# Tuning a helical minibinder against a Flavobacterium DUF4393 protein

The target was a DUF4393 domain-containing protein from Flavobacterium. Its site consisted mainly of strands and loops, with exposed aromatic rings bordered by charged and polar side chains.

Target sequence: MGNLKFDVTSTAIEKGIDLVAGFIEKLAGSSLEEAGLLLADKIRIRRLKNQIKIFSDAKKIAEESSITLKQVNLKTLVPLLELSSLEEDETLQEKWANLIVNFSDASKNYESSVFPFILSQLSRQEVIELEAIYEKKKWHSFTKPLLPAIHRANFNRLGLTDSLIYTSQNKDSDDLVFDTFTGGVKITALGKEFVECCRSKSNSAGNHQ

Starting binder sequence: SIDVFELIVKVLDNSDYIDEVTDIIVADIDDEEDLQDFIDYLAFLIEELAKFGPREKKPIEALIELAEKVTEKFKNR

This is the structural model for those sequences.
Amino acid sequence: MGNLKFDVTSTAIEKGIDLVAGFIEKLAGSSLEEAGLLLADKIRIRRLKNQIKIFSDAKKIAEESSITLKQVNLKTLVPLLELSSLEEDETLQEKWANLIVNFSDASKNYESSVFPFILSQLSRQEVIELEAIYEKKKWHSFTKPLLPAIHRANFNRLGLTDSLIYTSQNKDSDDLVFDTFTGGVKITALGKEFVECCRSKSNSAGNHQ
Amino acid sequence: SIDVFELIVKVLDNSDYIDEVTDIIVADIDDEEDLQDFIDYLAFLIEELAKFGPREKKPIEALIELAEKVTEKFKNR
Repeated sequence: MGNLKFDVTSTAIEKGIDLVAGFIEKLAGSSLEEAGLLLADKIRIRRLKNQIKIFSDAKKIAEESSITLKQVNLKTLVPLLELSSLEEDETLQEKWANLIVNFSDASKNYESSVFPFILSQLSRQEVIELEAIYEKKKWHSFTKPLLPAIHRANFNRLGLTDSLIYTSQNKDSDDLVFDTFTGGVKITALGKEFVECCRSKSNSAGNHQ
Repeated sequence: SIDVFELIVKVLDNSDYIDEVTDIIVADIDDEEDLQDFIDYLAFLIEELAKFGPREKKPIEALIELAEKVTEKFKNR
């Protein structure tokens, strides 16, 4: 019967909140109130649904992978909660869930608080492109067709890739003409770590156990 | 790991390096898919250079020669 003054236990939103609250409290190392998490503000139902889905998926992945959870510091956990709430693309929601799991995995040592901000600034297509670059590690500079200039610029400013630039020295002696062209992009160490942190534990590149 | 773009730049600057760079690249190619990916990358660079017209003819010829030598050496190993 309940101690509730209102019959709100039947709402899908309230049940979803209850399902993930314990998981979020484990990651925060305290109650939601003590951690001062976003849920204390005027939350739109749409953003709350996104959070519930992503954290429910992360909880499921963590349970299926039998990981031992560790606390995630607030500098990382708060952006994970806030920024994931804006994500409605199912492919990117899966990346958010994997990111949460990898930061909460006691066997892992991911400490970069920038990854939630990086993911929040990538489109679905950009994540697909970055993964394609990651998969071609030895030929690190290209996908087919050439990446749009805007995507290359975004990857560069986020520190995920370096632009490969060649300036051709002139052929005919009397003209000081320089031709500058792109060789594509080269994924950085940060870019590799970001892609790996957005993947499920069983799909991590180089896992040969 | 090798920096393939740096090796290609070496060839673009001086085609005398083609044989040296061929040996390094062939040693790092695992299979036909890797070979095709490398050839496709050279084709991309050739297209970018071609946008500047005939003044990039020699660099383009050097990349074509590199592609031919890497392909031949890979298939004969």

All structures were computed rather than measured, as was each change's effect on binding.

The binder had 77 residues, so all higher numbers here belong to the target. Its first and third helices lay against the strands carrying Tyr166, Phe181 and Gly183, while Val4 and Ile29 touched Trp139, and Asp30 and Asp34 paired with Lys138. Each round altered the best design so far, called the template.

## The aromatic face and its rim

Round 1 tried Ile29Met/Asp40Glu/Glu48Trp; predicted binding was greatly diminished. Ile29 had rested on Trp139 and Glu48 on Phe181 and Thr182, while Asp40 had no regular partner. The variant could not be placed reliably, so crowding by the tryptophan was only one possible cause.

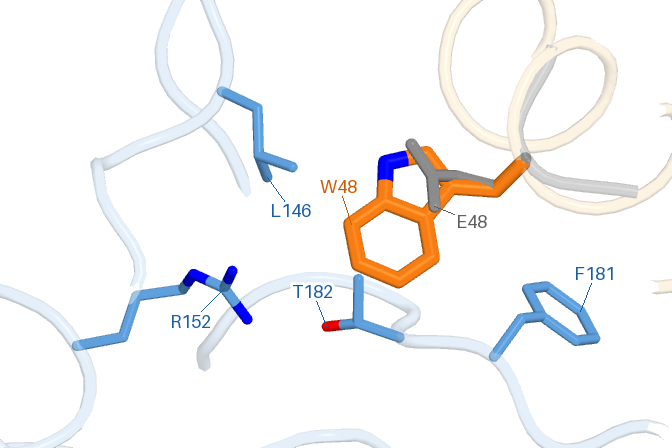
Glu48Trp laid onto the template's pose, with the old side chain gray, the new one orange, and target residues including Phe181 and Thr182 blue. These views use one predicted model apiece and draw its polar contacts as dashes; the discussion ignores those that don't recur across predictions.

Carrying Glu33Lys/Leu45Pro/Glu56Gly, the round 2 binder was predicted to be weaker than the template. No convincing pose emerged. Glu33 had been free, but Leu45 had covered Phe181 and Gly183, and Glu56 had hydrogen-bonded to Ser168. Proline may have distorted the third helix, and glycine had no side chain to offer Ser168.

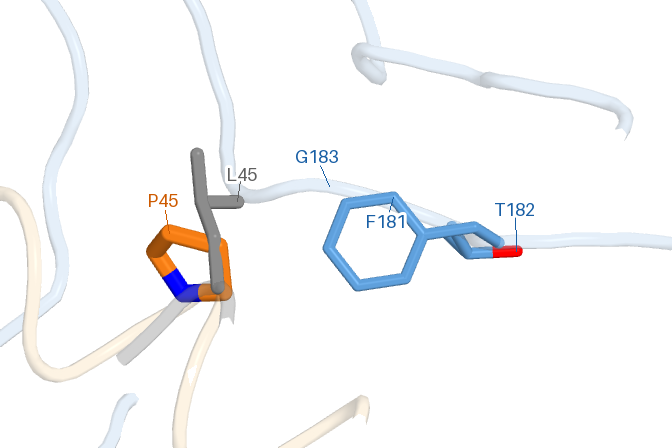
Leu45Pro beside target Phe181, Thr182 and Gly183.

In round 3, the binder bearing Val9Trp/Asp37Leu was expected to engage the target far less tightly. Val9 had sat against Tyr166, and Asp37 had grazed Phe142. Tryptophan might have been too large for the valine's space, but the pose was too uncertain to tell.

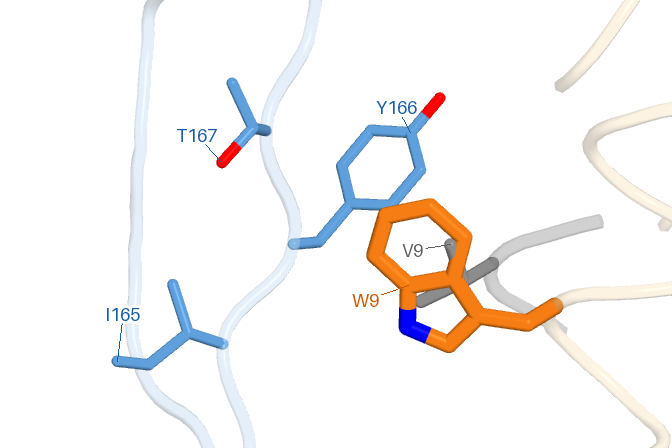
Val9Trp with target Ile165, Tyr166 and Thr167.

On the round 4 prediction, Phe44Tyr/Leu49Gln would make binding weaker. Phe44 had lain over Gly183 and Leu49 against Phe181. Glutamine put a polar amide where a hydrocarbon had met a ring, a plausible cost, although without a dependable pose or separate variants neither change could be blamed.

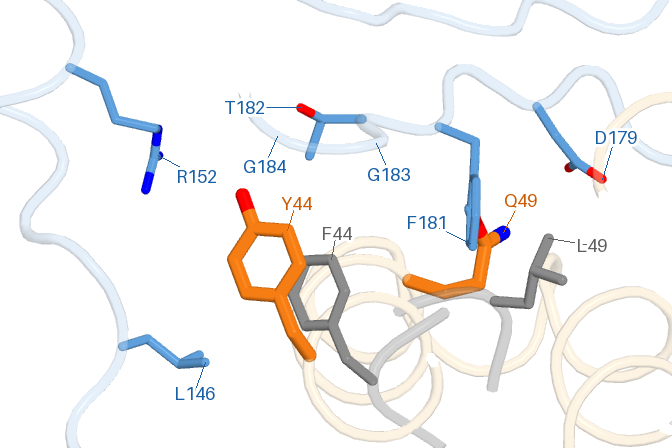
Phe44Tyr/Leu49Gln near target Phe181, Thr182 and Gly183.

Round 5 introduced Leu12Ala/Asp37Trp/Phe38Tyr; computed binding fell sharply. Leu12 had spanned Tyr166 and Phe181, whereas the other two residues had made little or no contact. Alanine probably gave up that packing, though no trustworthy complex was available to check.

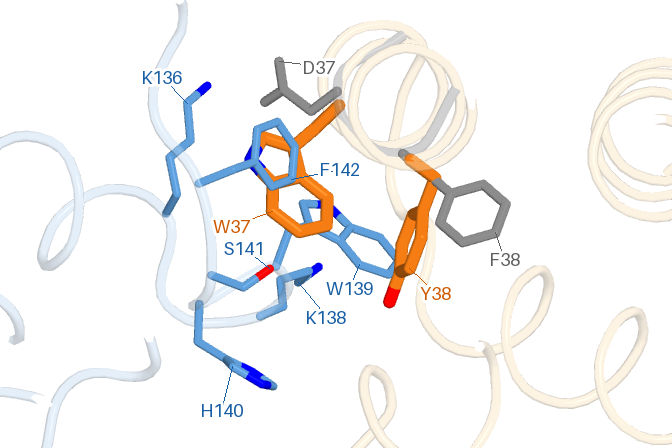
Asp37Trp/Phe38Tyr laid onto the template's pose, near target Lys136, Trp139 and Phe142.

With Asp3Thr/Glu33Asp/Asp37Ser, the round 6 design was predicted to be a much weaker binder. Its placement was unresolved. Of the original residues, only Asp3 had a firm contact, a salt bridge to Lys186 that neutral threonine could not reproduce.

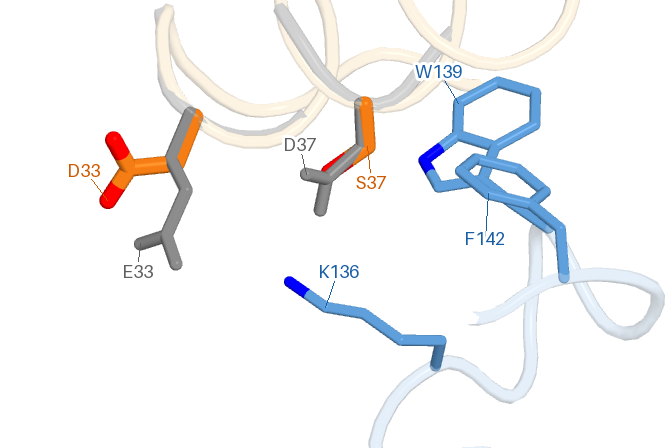
Glu33Asp/Asp37Ser laid onto the template's pose, with target Lys136, Trp139 and Phe142.

The round 7 binder, bearing Phe44Val/Phe52Met, was modelled as engaging about as tightly as the template. Position 44 traded Gly183 for Phe142, Lys144 and Leu146, while Met52 kept the ring's contacts from Asp179 to Phe181. Elsewhere, Asp28 gained a salt bridge to Lys138 and Glu48 left Phe181. Gains and losses apparently balanced, and the template stayed.

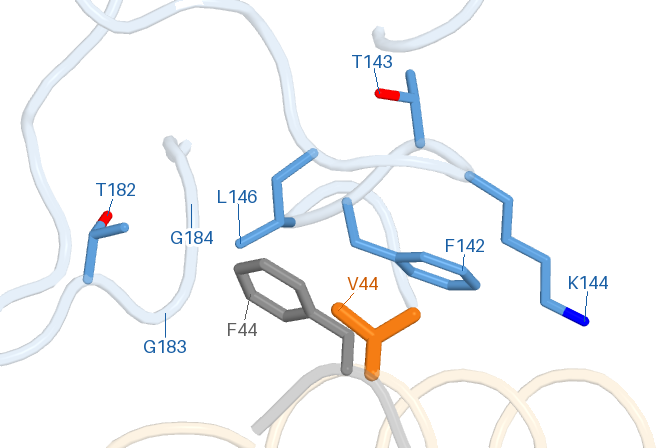
Phe44Val among target Phe142, Lys144, Leu146 and Gly183.

By the round 8 prediction, Glu33Arg/Glu48Asp would weaken binding. Glu33 had no steady partner, while Glu48 had leaned on Phe181 and Thr182. The shorter aspartate may have failed to reach them, but the variant had no reliable pose.

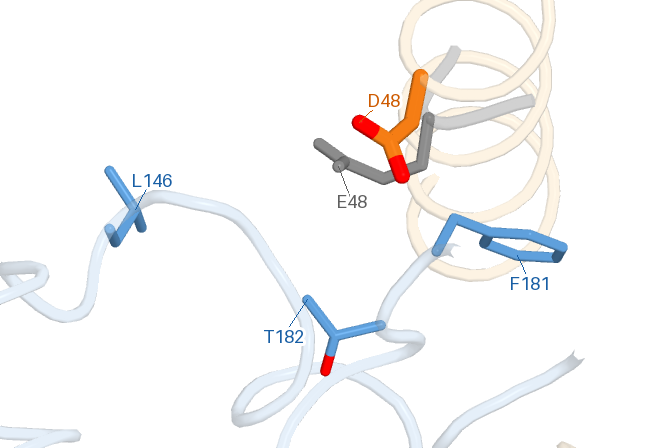
Glu48Asp with target Leu146, Phe181 and Thr182.

Round 9 tested Asp3Trp/Leu12Val; predicted binding was diminished. The changes removed the charge facing Lys186 and shortened the side chain touching Tyr166 and Phe181. Either could have mattered, and the binding geometry remained uncertain.

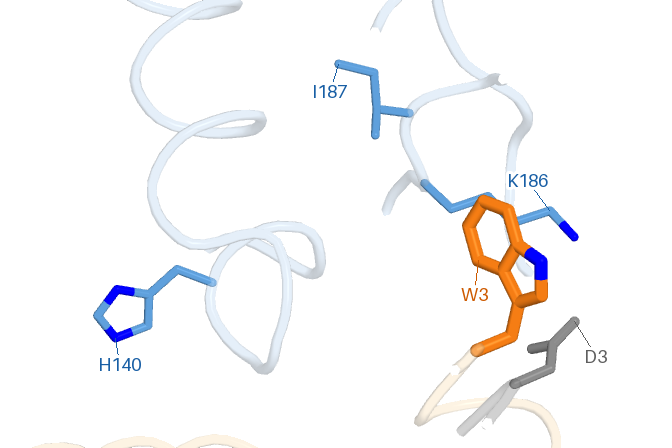
Asp3Trp near target His140, Lys186 and Ile187.

## The Lys138 loop and the strands

Carrying Asp34Glu/Pro59Lys, the round 10 design was predicted to be a stronger binder, and it became the template. Glu34 kept the salt bridge to Lys138 and, with its extra methylene, also packed against it. Pro59 had made no steady contact, whereas Lys59 lay against Tyr166 and Ser168 and hydrogen-bonded to the serine. Longer reach plausibly helped at either position.

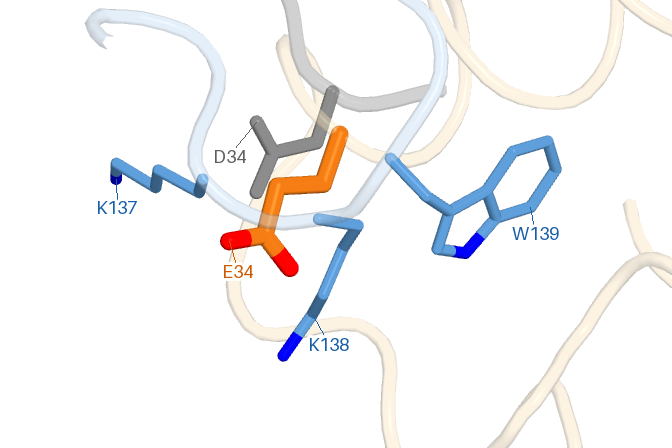
Asp34Glu beside target Lys137, Lys138 and Trp139.

In round 11, the binder bearing Ile25Met/Phe44Tyr/Leu45Phe was predicted to engage far more tightly, and all three changes were carried forward. Met25 reached Trp139, which isoleucine had not. Phe44 had been touching Leu146 and Gly183; Tyr44 instead met Phe142 and Phe181 and hydrogen-bonded to the Thr182 backbone. Phe45 kept leucine's contact with Phe181 and added Tyr166.

Fuller coverage of the target's rings seemingly outweighed losing the Asp13 hydrogen bond to Tyr166 and some Phe52 packing. Phe44Tyr had also appeared in round 4, so either its effect depended on its neighbours or Leu49Gln had masked it.

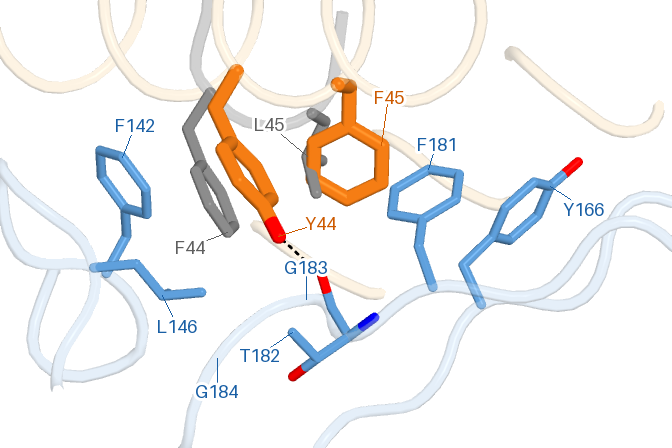
Phe44Tyr/Leu45Phe among target Phe142, Tyr166, Phe181 and Thr182.

On the round 12 prediction, Leu12Tyr/Glu34Leu would make binding much weaker. Leu34 still touched Trp139, as Glu34 did in the new template, but lost the Lys138 salt bridge. Tyr12 stayed on Tyr166 while Phe45 came off it, suggesting that added bulk disturbed the packing nearby.

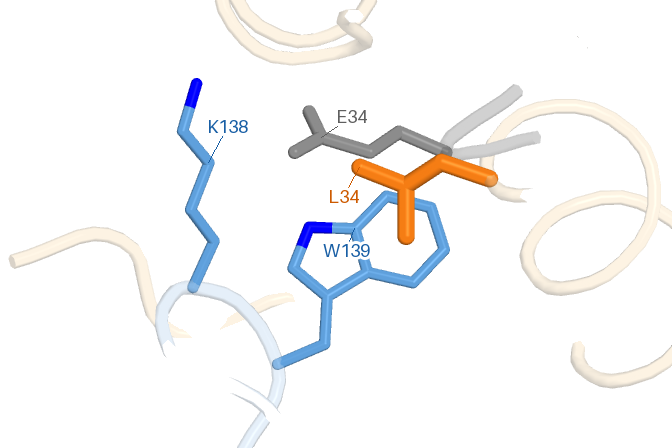
Glu34Leu with target Lys138 and Trp139.

Round 13 brought Glu34Asp/Tyr44Phe/Glu56Gly; computed binding was greatly reduced. Asp34 held Lys138 but no longer reached Trp139. Phe44 kept Phe142 but lost Phe181 and the bond to Thr182, and Gly56 gave up hydrogen bonds to Ser168 and Asn170. Any relief from removing an acid beside Asp179 evidently did not compensate.

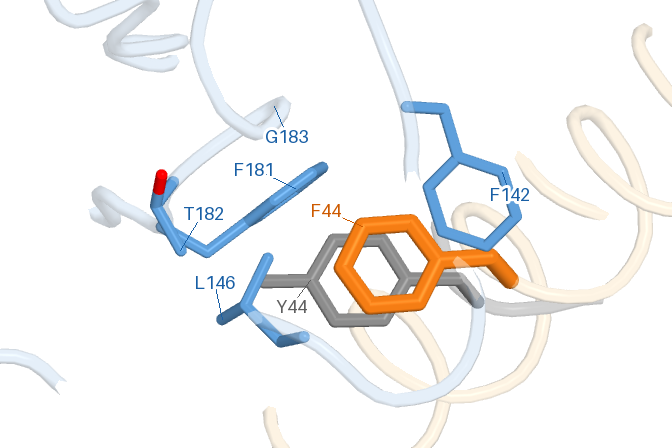
Tyr44Phe near target Phe142, Phe181 and Thr182.

## Around Trp139 and Ser168

With Val4His/Phe38Val/Lys59Thr, the round 14 binder was expected to be weaker than the template. Positions 4 and 38 both still touched Trp139, but Met25 lost its hold on that ring, and Thr59 lacked lysine's bond to Ser168. Looser packing or shorter reach could have explained the decline.

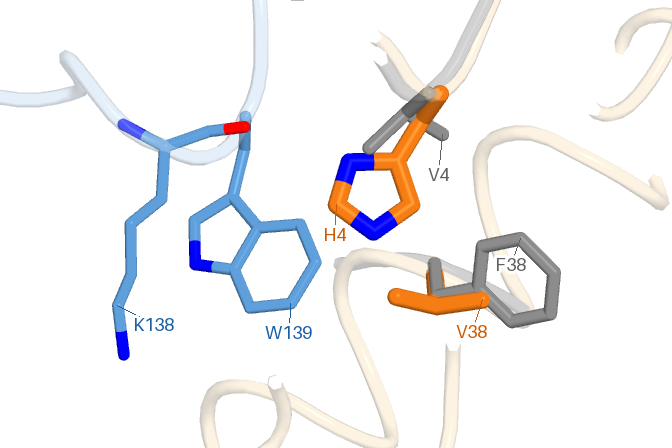
Val4His/Phe38Val beside target Lys138 and Trp139.

The round 15 binder, bearing Leu12Ile/Lys59Leu, was modelled as engaging far less tightly. Ile12 remained on Tyr166, while Leu59 only brushed that ring and could not hydrogen-bond to Ser168. These modest differences did not fully explain so large a drop.

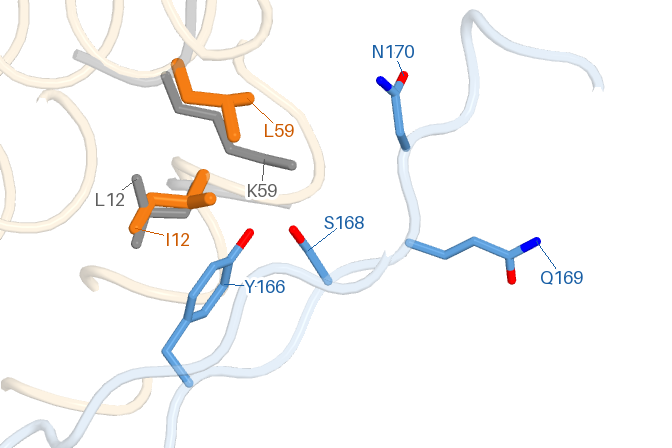
Leu12Ile/Lys59Leu with target Tyr166, Ser168 and Asn170.

By the round 16 prediction, Leu12Val/Glu33Tyr/Glu34Gly would weaken binding. Val12 kept Tyr166 and position 33 remained unengaged, but Gly34 lost Lys138 and scarcely met Trp139. The binder shifted, breaking the Asp30–Lys138 and Asp40–Lys144 salt bridges, so Glu34 may have helped hold this edge in register.

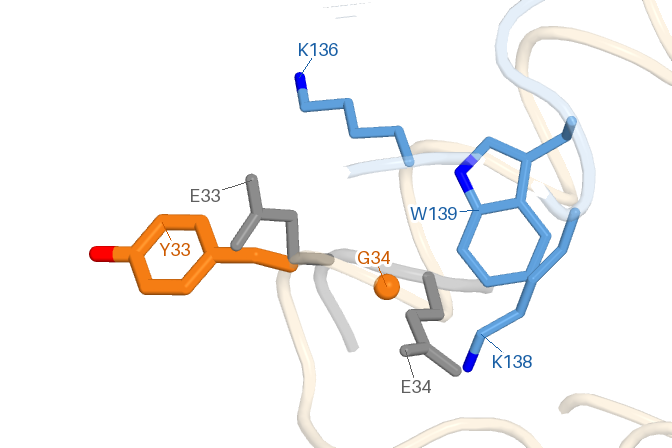
Glu33Tyr/Glu34Gly near target Lys136, Lys138 and Trp139.

## The surface at Phe142 and Gly183

Round 17 tried Tyr41Gln/Lys59Arg; predicted binding dropped steeply. Tyr41 had covered Phe142 and Gly183 and hydrogen-bonded to the glycine's backbone, while Lys59 had bonded to Ser168. Glycine leaves room for a flat ring, which glutamine would probably replace poorly. With no credible pose, however, arginine could not be cleared.

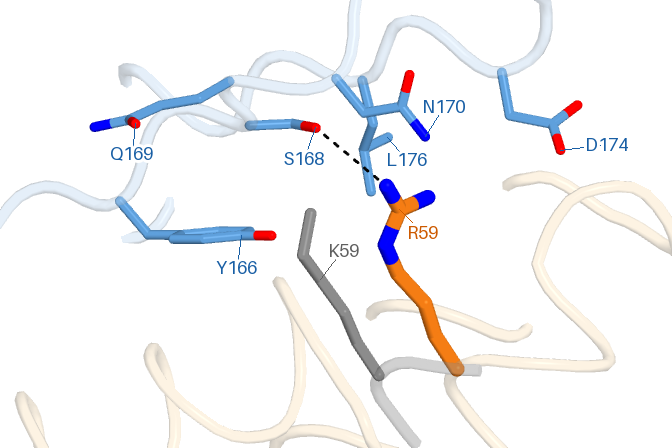
Lys59Arg among target Tyr166, Ser168, Asn170 and Asp174.

Carrying Asp30Asn/Tyr41Val/Lys59Met, the round 18 binder was predicted to be far weaker. Val41 kept Phe142 but lost Gly183, Asn30 no longer paired with Lys138, and Met59 merely skimmed Tyr166 and Ser168. Each change removed a polar interaction, which may explain why the binder moved and shed its salt bridges to Lys136 and Lys144.

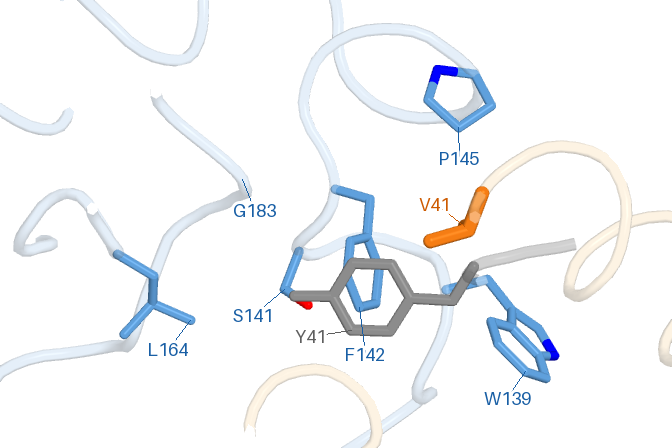
Tyr41Val with target Trp139, Phe142, Leu164 and Gly183.

## The whole interface

The best design came from round 11 and carried Ile25Met/Asp34Glu/Phe44Tyr/Leu45Phe/Pro59Lys. Its interface was confidently modelled, and its predicted binding was far better than the starting design's.

Final sequence: SIDVFELIVKVLDNSDYIDEVTDIMVADIDDEEELQDFIDYLAYFIEELAKFGPREKKKIEALIELAEKVTEKFKNR

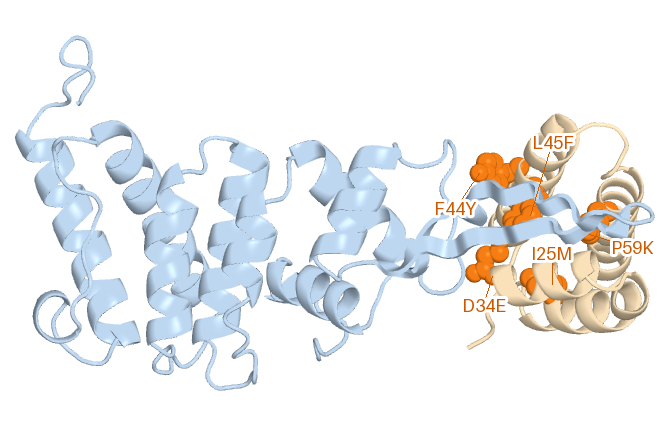
The final complex, with the target pale blue, the binder pale orange, and side chains that differ from the start as orange spheres.

Because changes always came in groups, the preference at any one position remained an inference. The predictions favored an aromatic centre on the binder's third helix: Tyr41 and Tyr44 packing on Phe142 while bonding to the target backbone, and Phe45 spanning Tyr166 and Phe181. Hydrophobic Phe5, Val9, Leu12 and Leu49 completed that patch, and Val4, Met25, Ile29 and Phe38 surrounded Trp139.

At the rim, they favored acids facing the target's lysines, at binder positions 3, 28, 30, 34, 37 and 40, with glutamate at 34 long enough to touch Trp139 too. Glu56 and Lys59 supplied hydrogen bonds to Ser168. The predictions went against designs that neutralized positions 3, 30 or 34, removed the ring at 41, replaced Leu12, Glu48, Glu56 or Lys59, or put proline into the third helix.